Recognition of SoxS by an antibody Fv

An arginine stood on a helix of the regulatory protein SoxS from Rhodobacterales, one turn from a glutamate. With neighbouring strands and loops, this helix formed the site addressed by an antibody Fv.

Target, possibly a single domain: MHLLKPLIFAASVSVLAAGTDHAVAEPQLIMVDQPGCIYCERWEAEIGPAYPKTAEGQFAPLLRADLREGPPDGVSYARRVTFTPTFILIEDGTELARLDGYPGEDFFWPLLTRLLTENTDFASQKPAETVQN

Starting Fv: VH: EVQLQESGPSLVKPSQTLSLTCSVTGDFIRFTEWSWIRKFPGNKLEYMGYIDGAGDTSYHPSLKSRISITRDTSKNQYYLQLNSVTTEDTATYYCARYIGDYWGQGTSVTVSS VL: DIVLTQSPATLSVTPGDSVSLSCRASQSVKKYLHWYQQKSHESPRLLIKYAKFRGSGIPSRFSGSGSGTDFTLSINSVETEDFGMYFCQQTVDDSRTFGGGTKLEIK

Predicted starting complex, target first:
Amino acid sequence: MHLLKPLIFAASVSVLAAGTDHAVAEPQLIMVDQPGCIYCERWEAEIGPAYPKTAEGQFAPLLRADLREGPPDGVSYARRVTFTPTFILIEDGTELARLDGYPGEDFFWPLLTRLLTENTDFASQKPAETVQN
Amino acid sequence: EVQLQESGPSLVKPSQTLSLTCSVTGDFIRFTEWSWIRKFPGNKLEYMGYIDGAGDTSYHPSLKSRISITRDTSKNQYYLQLNSVTTEDTATYYCARYIGDYWGQGTSVTVSS
Amino acid sequence: DIVLTQSPATLSVTPGDSVSLSCRASQSVKKYLHWYQQKSHESPRLLIKYAKFRGSGIPSRFSGSGSGTDFTLSINSVETEDFGMYFCQQTVDDSRTFGGGTKLEIK
């Protein structure tokens, strides 16, 4: 009887736009660099190999961008980038925060973790807060 | 825990320079953006300017001729100077990190003879 | 300067009500629009940044929407702690203008 209709709107299929979970653009970390940037080279040596294997790096995968070429397609920076390296936390194409420069290996990780926990749903390894009496 | 604290005079005479200090603990000022904002009587907020991790500044256009924001990264402090003040500069002055994810408590400044 | 017009100026509600606060810009600010709460005798607190992203520790009953010139802060089921002043701010240009505020008060 009514097979018809709606063909249901297979159409409705378009509705699959409901893939909202997929539209949650995972956070990304943009490293803005340029040729000859010595501190960019230090970051690549000291952090780069480990970054994709860390909880931070898996949560906010790295994307490299060139200073002169401007933001990647679909990305907006909150203000101009004037030096390198600059690290920009992006979600859904929008800058949420940035770290102005590479502070060295010992400080990069805690500053990155703070950037993530303050601006996203990233769950860092935190102390047991329930024991504080 | 990031904390910001304003300090400076509570009374300044017209035509003088207002100088305020923001002391920051729990973060390093050299790697983020730091702002000054003020609140006038009557609950009007005005953004004044920022200094970023590179030491570059940006100022509200109406203040450019008389504002200066500077920093001392070794003391983890940044500063506001506002020249040639008038009674219209009477306000509560706040320091804030970035777009205000952390604020100081505010310091009340009266410009009066 | 970009002007932000907030409406209503005052909104009187009973706890448990859901409300919407409006911020309208005189020209496009894209998504560079932020919302703050300020209670009596307190410093401002960031609620929403970049139109829709909640600040750290902000309850999920607060949400933001809009882009361009029309922005909304929504509070689902207002709680007694939510009463106070609400401000929007644009950061698309150097003036980084604030709106005039909306007072949320108990009915």

Nothing here was measured: the structures were computed, and every binding outcome was inferred from them. H: and L: mark the binder's heavy and light chains, each numbered sequentially, and unprefixed residues belong to the target. Each mutant was made from, and compared with, the best design so far, the incumbent.

1. The swaps L:Y32M and L:Y50M replaced tyrosines in the first and second light loops. L:Tyr32 had hydrogen-bonded to the Tyr77 backbone, and L:Tyr50 had rested on Ala78, Thr94, Glu95 and Leu96. For binding, the pair was predicted to be harmful. Both methionines reached Ala78, and L:Met50 kept Thr94, but flexible chains probably substituted poorly for a hydroxyl and a broad ring.

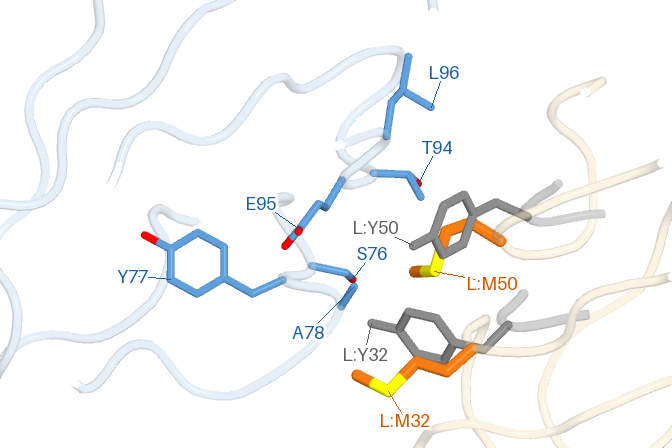
L:Y32M and L:Y50M near Tyr77, Ala78, Thr94 and Leu96, with old side chains gray, new ones orange and target residues blue. Throughout, dashed lines are the polar contacts of just the one model drawn; the description keeps to bonds found in a majority of the models.

2. H:G53N, in the second heavy loop, accompanied L:Y32R. H:Gly53 had bonded through its backbone to Asp100, and L:Tyr32 to the Tyr77 backbone. Carrying both, the Fv was predicted to be a far weaker binder. No reliable pose emerged; crowding at the glycine or loss of the tyrosine could have been responsible.

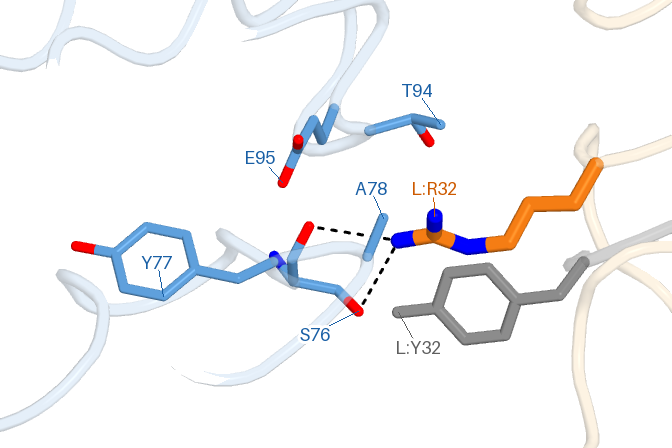
L:Y32R beside Ser76, Tyr77 and Ala78.

3. H:D27E lengthened an acid paired with Arg114, while H:D52G removed one paired with Arg79 but close to Asp100. With the incumbent as baseline, predicted affinity stayed about level. H:Glu27 preserved its salt bridge, and although H:Gly52 hardly reached the target, H:Asp56 left Thr82 to pair with Arg79. That substitute, and relief of repulsion from Asp100, may have offset the loss.

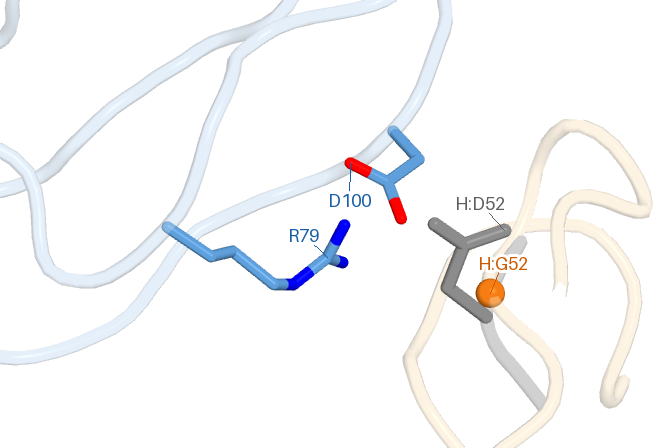
H:D52G with Arg79 and Asp100.

4. H:T32R changed a first-loop threonine that had grazed Arg98 and Asp100, and H:A54G removed a methyl group lying against Phe83. With these swaps, the modelled binder held the target much more firmly, and the mutant became the incumbent. H:Arg32 lay near the like-charged Arg114, and H:Gly54 only brushed Asp100, so these contacts did not explain the gain.

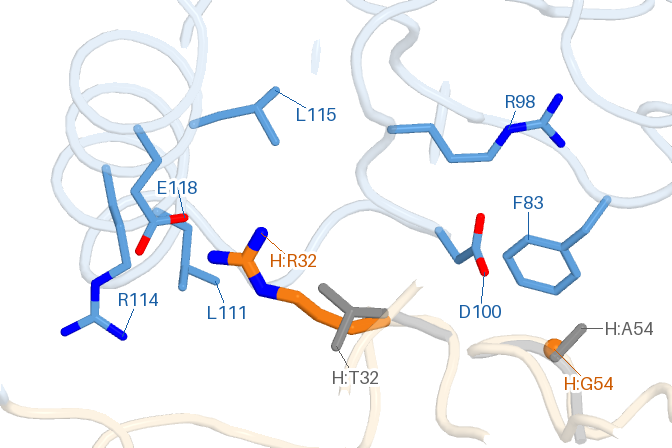
H:T32R and H:A54G amid Phe83, Asp100, Arg114 and Glu118.

5. H:Y50E replaced a ring packed against Arg79, and L:K49L replaced a framework lysine hydrogen-bonded to Asn119. Given both, the mutant was expected to fall far short of the incumbent in binding. Its placement was uncertain. Leucine could not donate the lysine's bond, and glutamate may have crowded the acids already around Arg79.

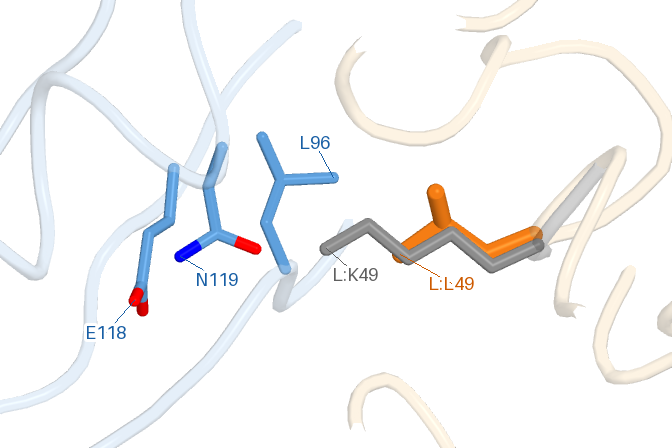
L:K49L near Leu96, Glu118 and Asn119, laid onto the earlier design's pose.

6. H:D101I and H:Y102K altered the end of the third heavy loop, where the aspartate had sat near the like-charged Glu118 and the tyrosine had hydrogen-bonded to it. The computed outcome was strongly negative for binding, with no dependable pose. Although the charges looked complementary, the original residues may have mattered for loop shape as well as contact.

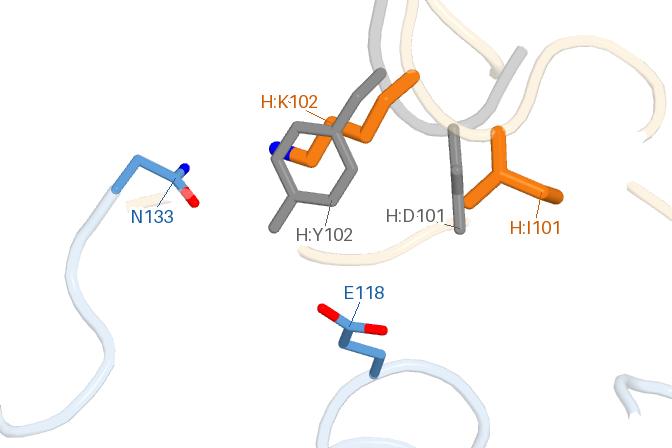
H:D101I and H:Y102K with Glu118 and Asn133, laid onto the earlier design's pose.

7. H:F31R and H:G54D introduced charges. H:Phe31 had covered Leu99, Gly101 and Pro103 while bonding backbone to backbone with Asp100, which H:Gly54 skimmed. For binding, the swaps were predicted to be very harmful. No convincing complex formed in the model, plausibly because arginine faced a nonpolar patch and aspartate approached another acid.

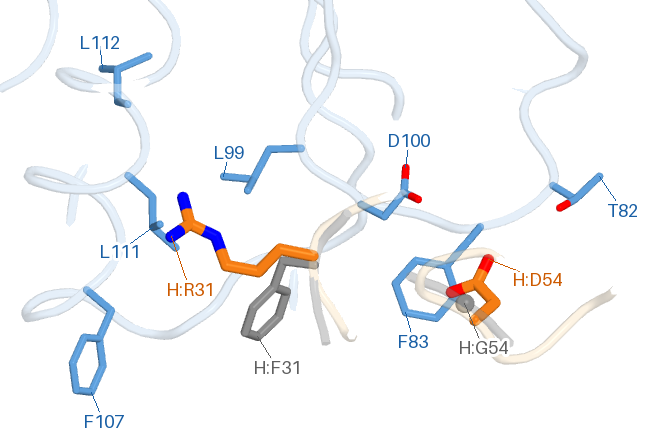
H:F31R and H:G54D near Phe83, Leu99 and Asp100, laid onto the earlier design's pose.

8. H:F31I exchanged that same ring for a branched chain, and H:Y98F removed the hydroxyl from a third-loop tyrosine resting on Ala97. Carrying them, the Fv was expected to be a much weaker binder. H:Ile31 kept the backbone bond but packed against Leu111 instead of the original patch, and H:Phe98 scarcely met the strand. Hydrophobicity alone seemed insufficient at H:31, though that swap was not isolated.

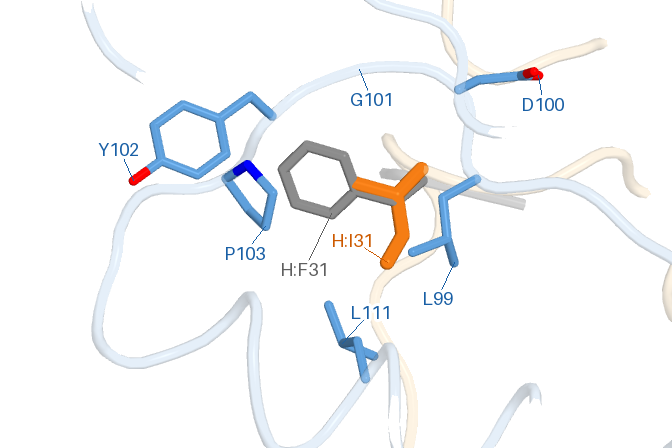
H:F31I with Leu99, Asp100, Pro103 and Leu111.

9. H:G53K and L:Y50R placed long cations at the glycine bonded to Asp100 and the tyrosine spanning Ala78, Thr94 and Leu96. Against the incumbent's baseline, they sharply lowered predicted affinity, and the pose was unresolved. Nearby target acids apparently could not compensate for added bulk or lost ring packing.

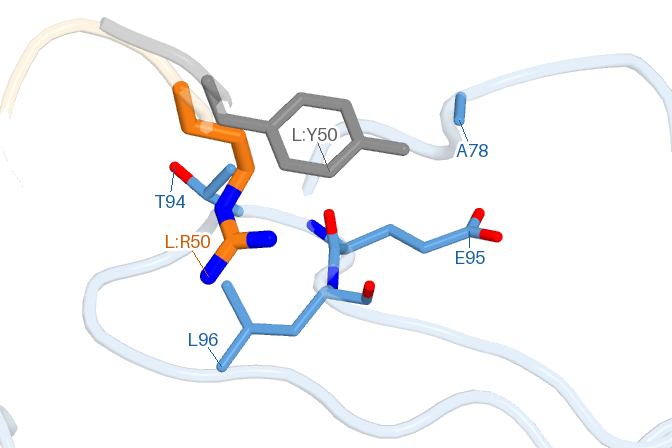
L:Y50R near Ala78, Thr94, Glu95 and Leu96, laid onto the earlier design's pose.

10. L:Y32V replaced the tyrosine bonded to the Tyr77 backbone, and L:F53I replaced a second-loop ring lying across Glu91, Thr94 and Leu96. With both, the binder was predicted to hold the target far less firmly. No trustworthy pose was found. Valine lacked the hydroxyl, and isoleucine may have covered the strands poorly.

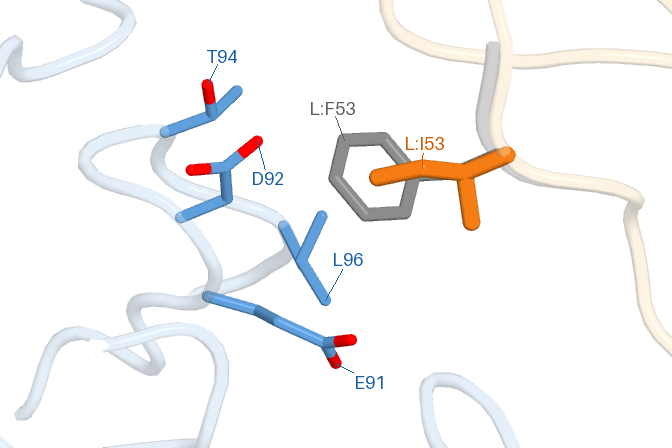
L:F53I near Glu91, Thr94 and Leu96, laid onto the earlier design's pose.

11. H:F31Y added a hydroxyl to the ring on Leu99, Gly101 and Pro103. H:R97Y replaced a third-loop arginine that had paired with Glu118 while lying near Arg114. The mutant was expected to fall short of the incumbent in binding. H:Tyr31 retained its contacts and reached Leu111, whereas H:Tyr97 only grazed Glu118. Losing the salt bridge was a plausible cost, even though H:Arg32 now engaged that glutamate.

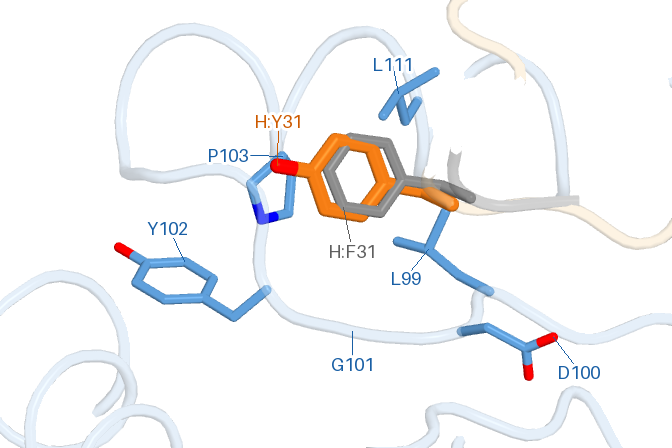
H:F31Y with Leu99, Gly101, Pro103 and Leu111.

12. H:G26S and H:D27L changed first-loop neighbours that had held Arg114 by a backbone hydrogen bond and a salt bridge, respectively. The computed result for binding was markedly negative, without a credible pose. Leucine offered no countercharge, and serine may have disfavored a backbone conformation open to glycine.

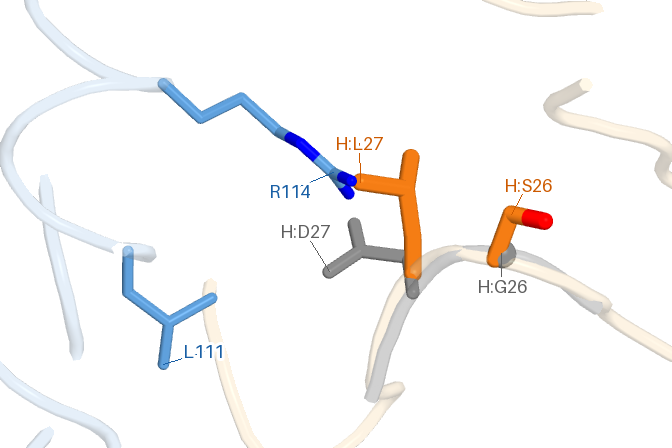
H:G26S and H:D27L near Leu111 and Arg114, laid onto the earlier design's pose.

13. H:F28Y modified the ring packed against Phe107, while L:Y32S shortened the side chain bonded to the Tyr77 backbone. For binding, the combination was predicted to be detrimental. H:Tyr28 stayed on Phe107, but L:Ser32 made no lasting contact, suggesting that its hydroxyl lacked the necessary reach.

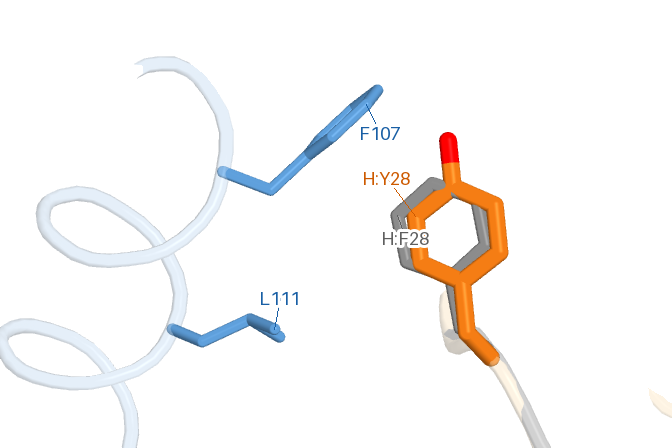
H:F28Y with Phe107 and Leu111.

14. H:I29V, in the first heavy loop, and L:D93T, in the third light loop, changed residues without steady target contacts. Carrying them, the Fv was predicted to be a stronger binder, and it became the incumbent. Neither replacement engaged the target, so any benefit was presumably indirect, through loop shape or overall charge.

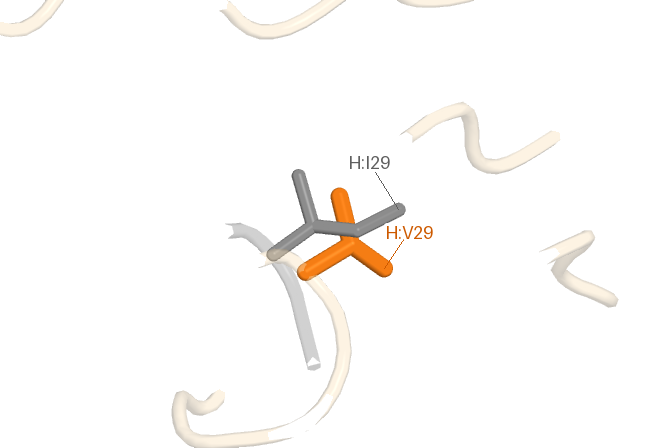
H:I29V, with no target residue close enough to be drawn.

15. H:D27T replaced the acid paired with Arg114, and L:F53I again replaced the ring on Glu91, Thr94 and Leu96. Relative to the incumbent, predicted affinity dropped steeply, and no secure pose remained. Lost charge pairing or lost aromatic coverage could each have contributed.

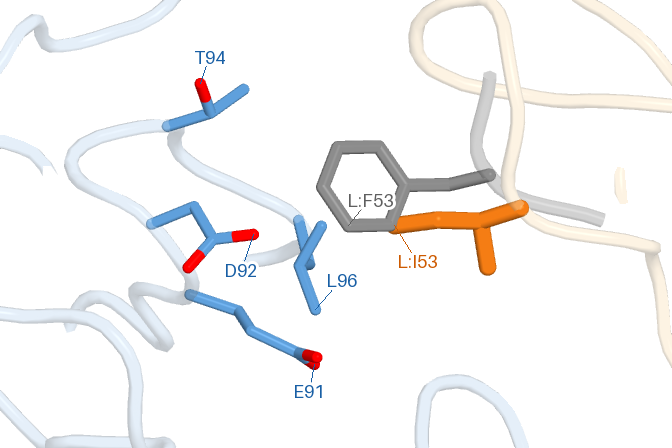
L:F53I with Glu91, Asp92, Thr94 and Leu96.

16. H:Y98D replaced the tyrosine on Ala97, and H:I99V trimmed its neighbour, which had no steady target contact. With these swaps, the modelled binder held the target more firmly and took over as incumbent. Neither new residue made persistent contact, and H:Asp52 ceased packing against Arg79. The contacts left the gain unexplained, but the ring was evidently dispensable here.

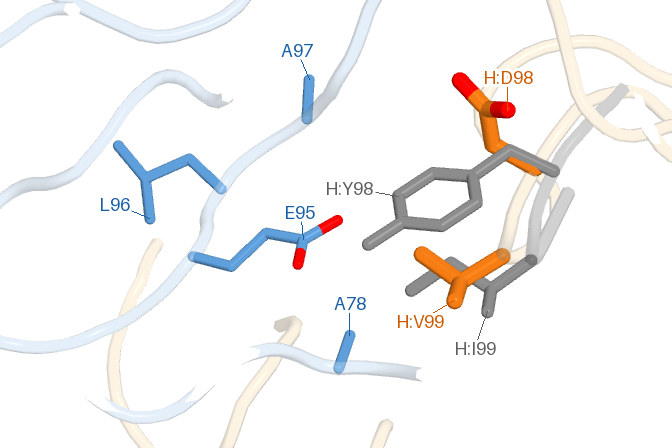
H:Y98D and H:I99V near Glu95, Leu96 and Ala97.

17. H:G53Y enlarged the glycine bonded to Asp100, and L:F53R put a charge in place of the ring on Glu91, Thr94 and Leu96. Given both, the mutant was expected to trail the incumbent badly in binding. Its pose could not be established; crowding near Asp100 and poorer strand packing were both plausible causes.

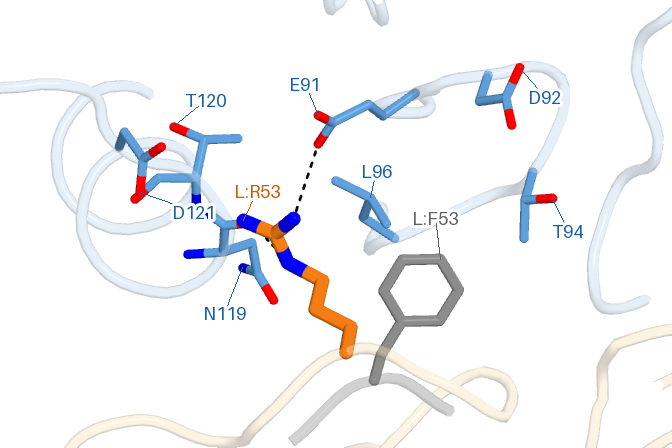
L:F53R near Glu91, Asp92, Thr94 and Leu96.

The best design was mutant 16, carrying H:I29V, H:T32R, H:A54G, H:Y98D, H:I99V and L:D93T. Its interface was confidently modelled, and it was predicted to bind far better than the starting Fv.

Final Fv: VH: EVQLQESGPSLVKPSQTLSLTCSVTGDFVRFREWSWIRKFPGNKLEYMGYIDGGGDTSYHPSLKSRISITRDTSKNQYYLQLNSVTTEDTATYYCARDVGDYWGQGTSVTVSS VL: DIVLTQSPATLSVTPGDSVSLSCRASQSVKKYLHWYQQKSHESPRLLIKYAKFRGSGIPSRFSGSGSGTDFTLSINSVETEDFGMYFCQQTVTDSRTFGGGTKLEIK

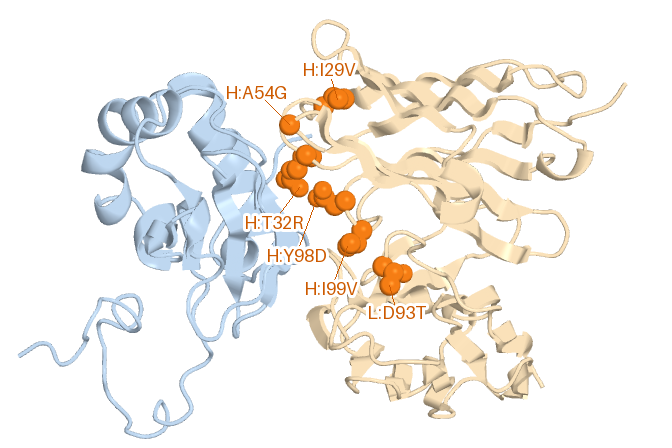
The final complex, with the target pale blue, the binder pale orange and side chains differing from the start shown as orange spheres.

The predictions favored aromatic rings on the target's nonpolar surfaces: H:Phe28 on Phe107 and Leu111, H:Phe31 over Gly101 to Pro103, and L:Tyr50 and L:Phe53 across Thr94 and Leu96. L:Tyr32 supplied a long-reaching hydroxyl for Ser76 and the Tyr77 backbone.

Charged sites were best met by complementary partners. Glu118 took H:Arg32, H:Arg97 and the H:Tyr102 hydroxyl, Arg79 took H:Glu33 and H:Asp52, and Asp92 took L:Lys52. L:Lys49 bonded to Asn119, while the backbones of H:Gly26, H:Phe31 and H:Gly53 secured Arg114 and Asp100. An acid at H:27 also appeared preferable, although its salt bridge was absent from the final model.

Because swaps came in pairs, individual effects remained inferences. On that footing, the predictions favored changes at positions with little or no packing to lose, and argued against enlarging H:Gly53, removing the partners of Arg114 and Glu118, or trading the principal rings for aliphatic or charged side chains.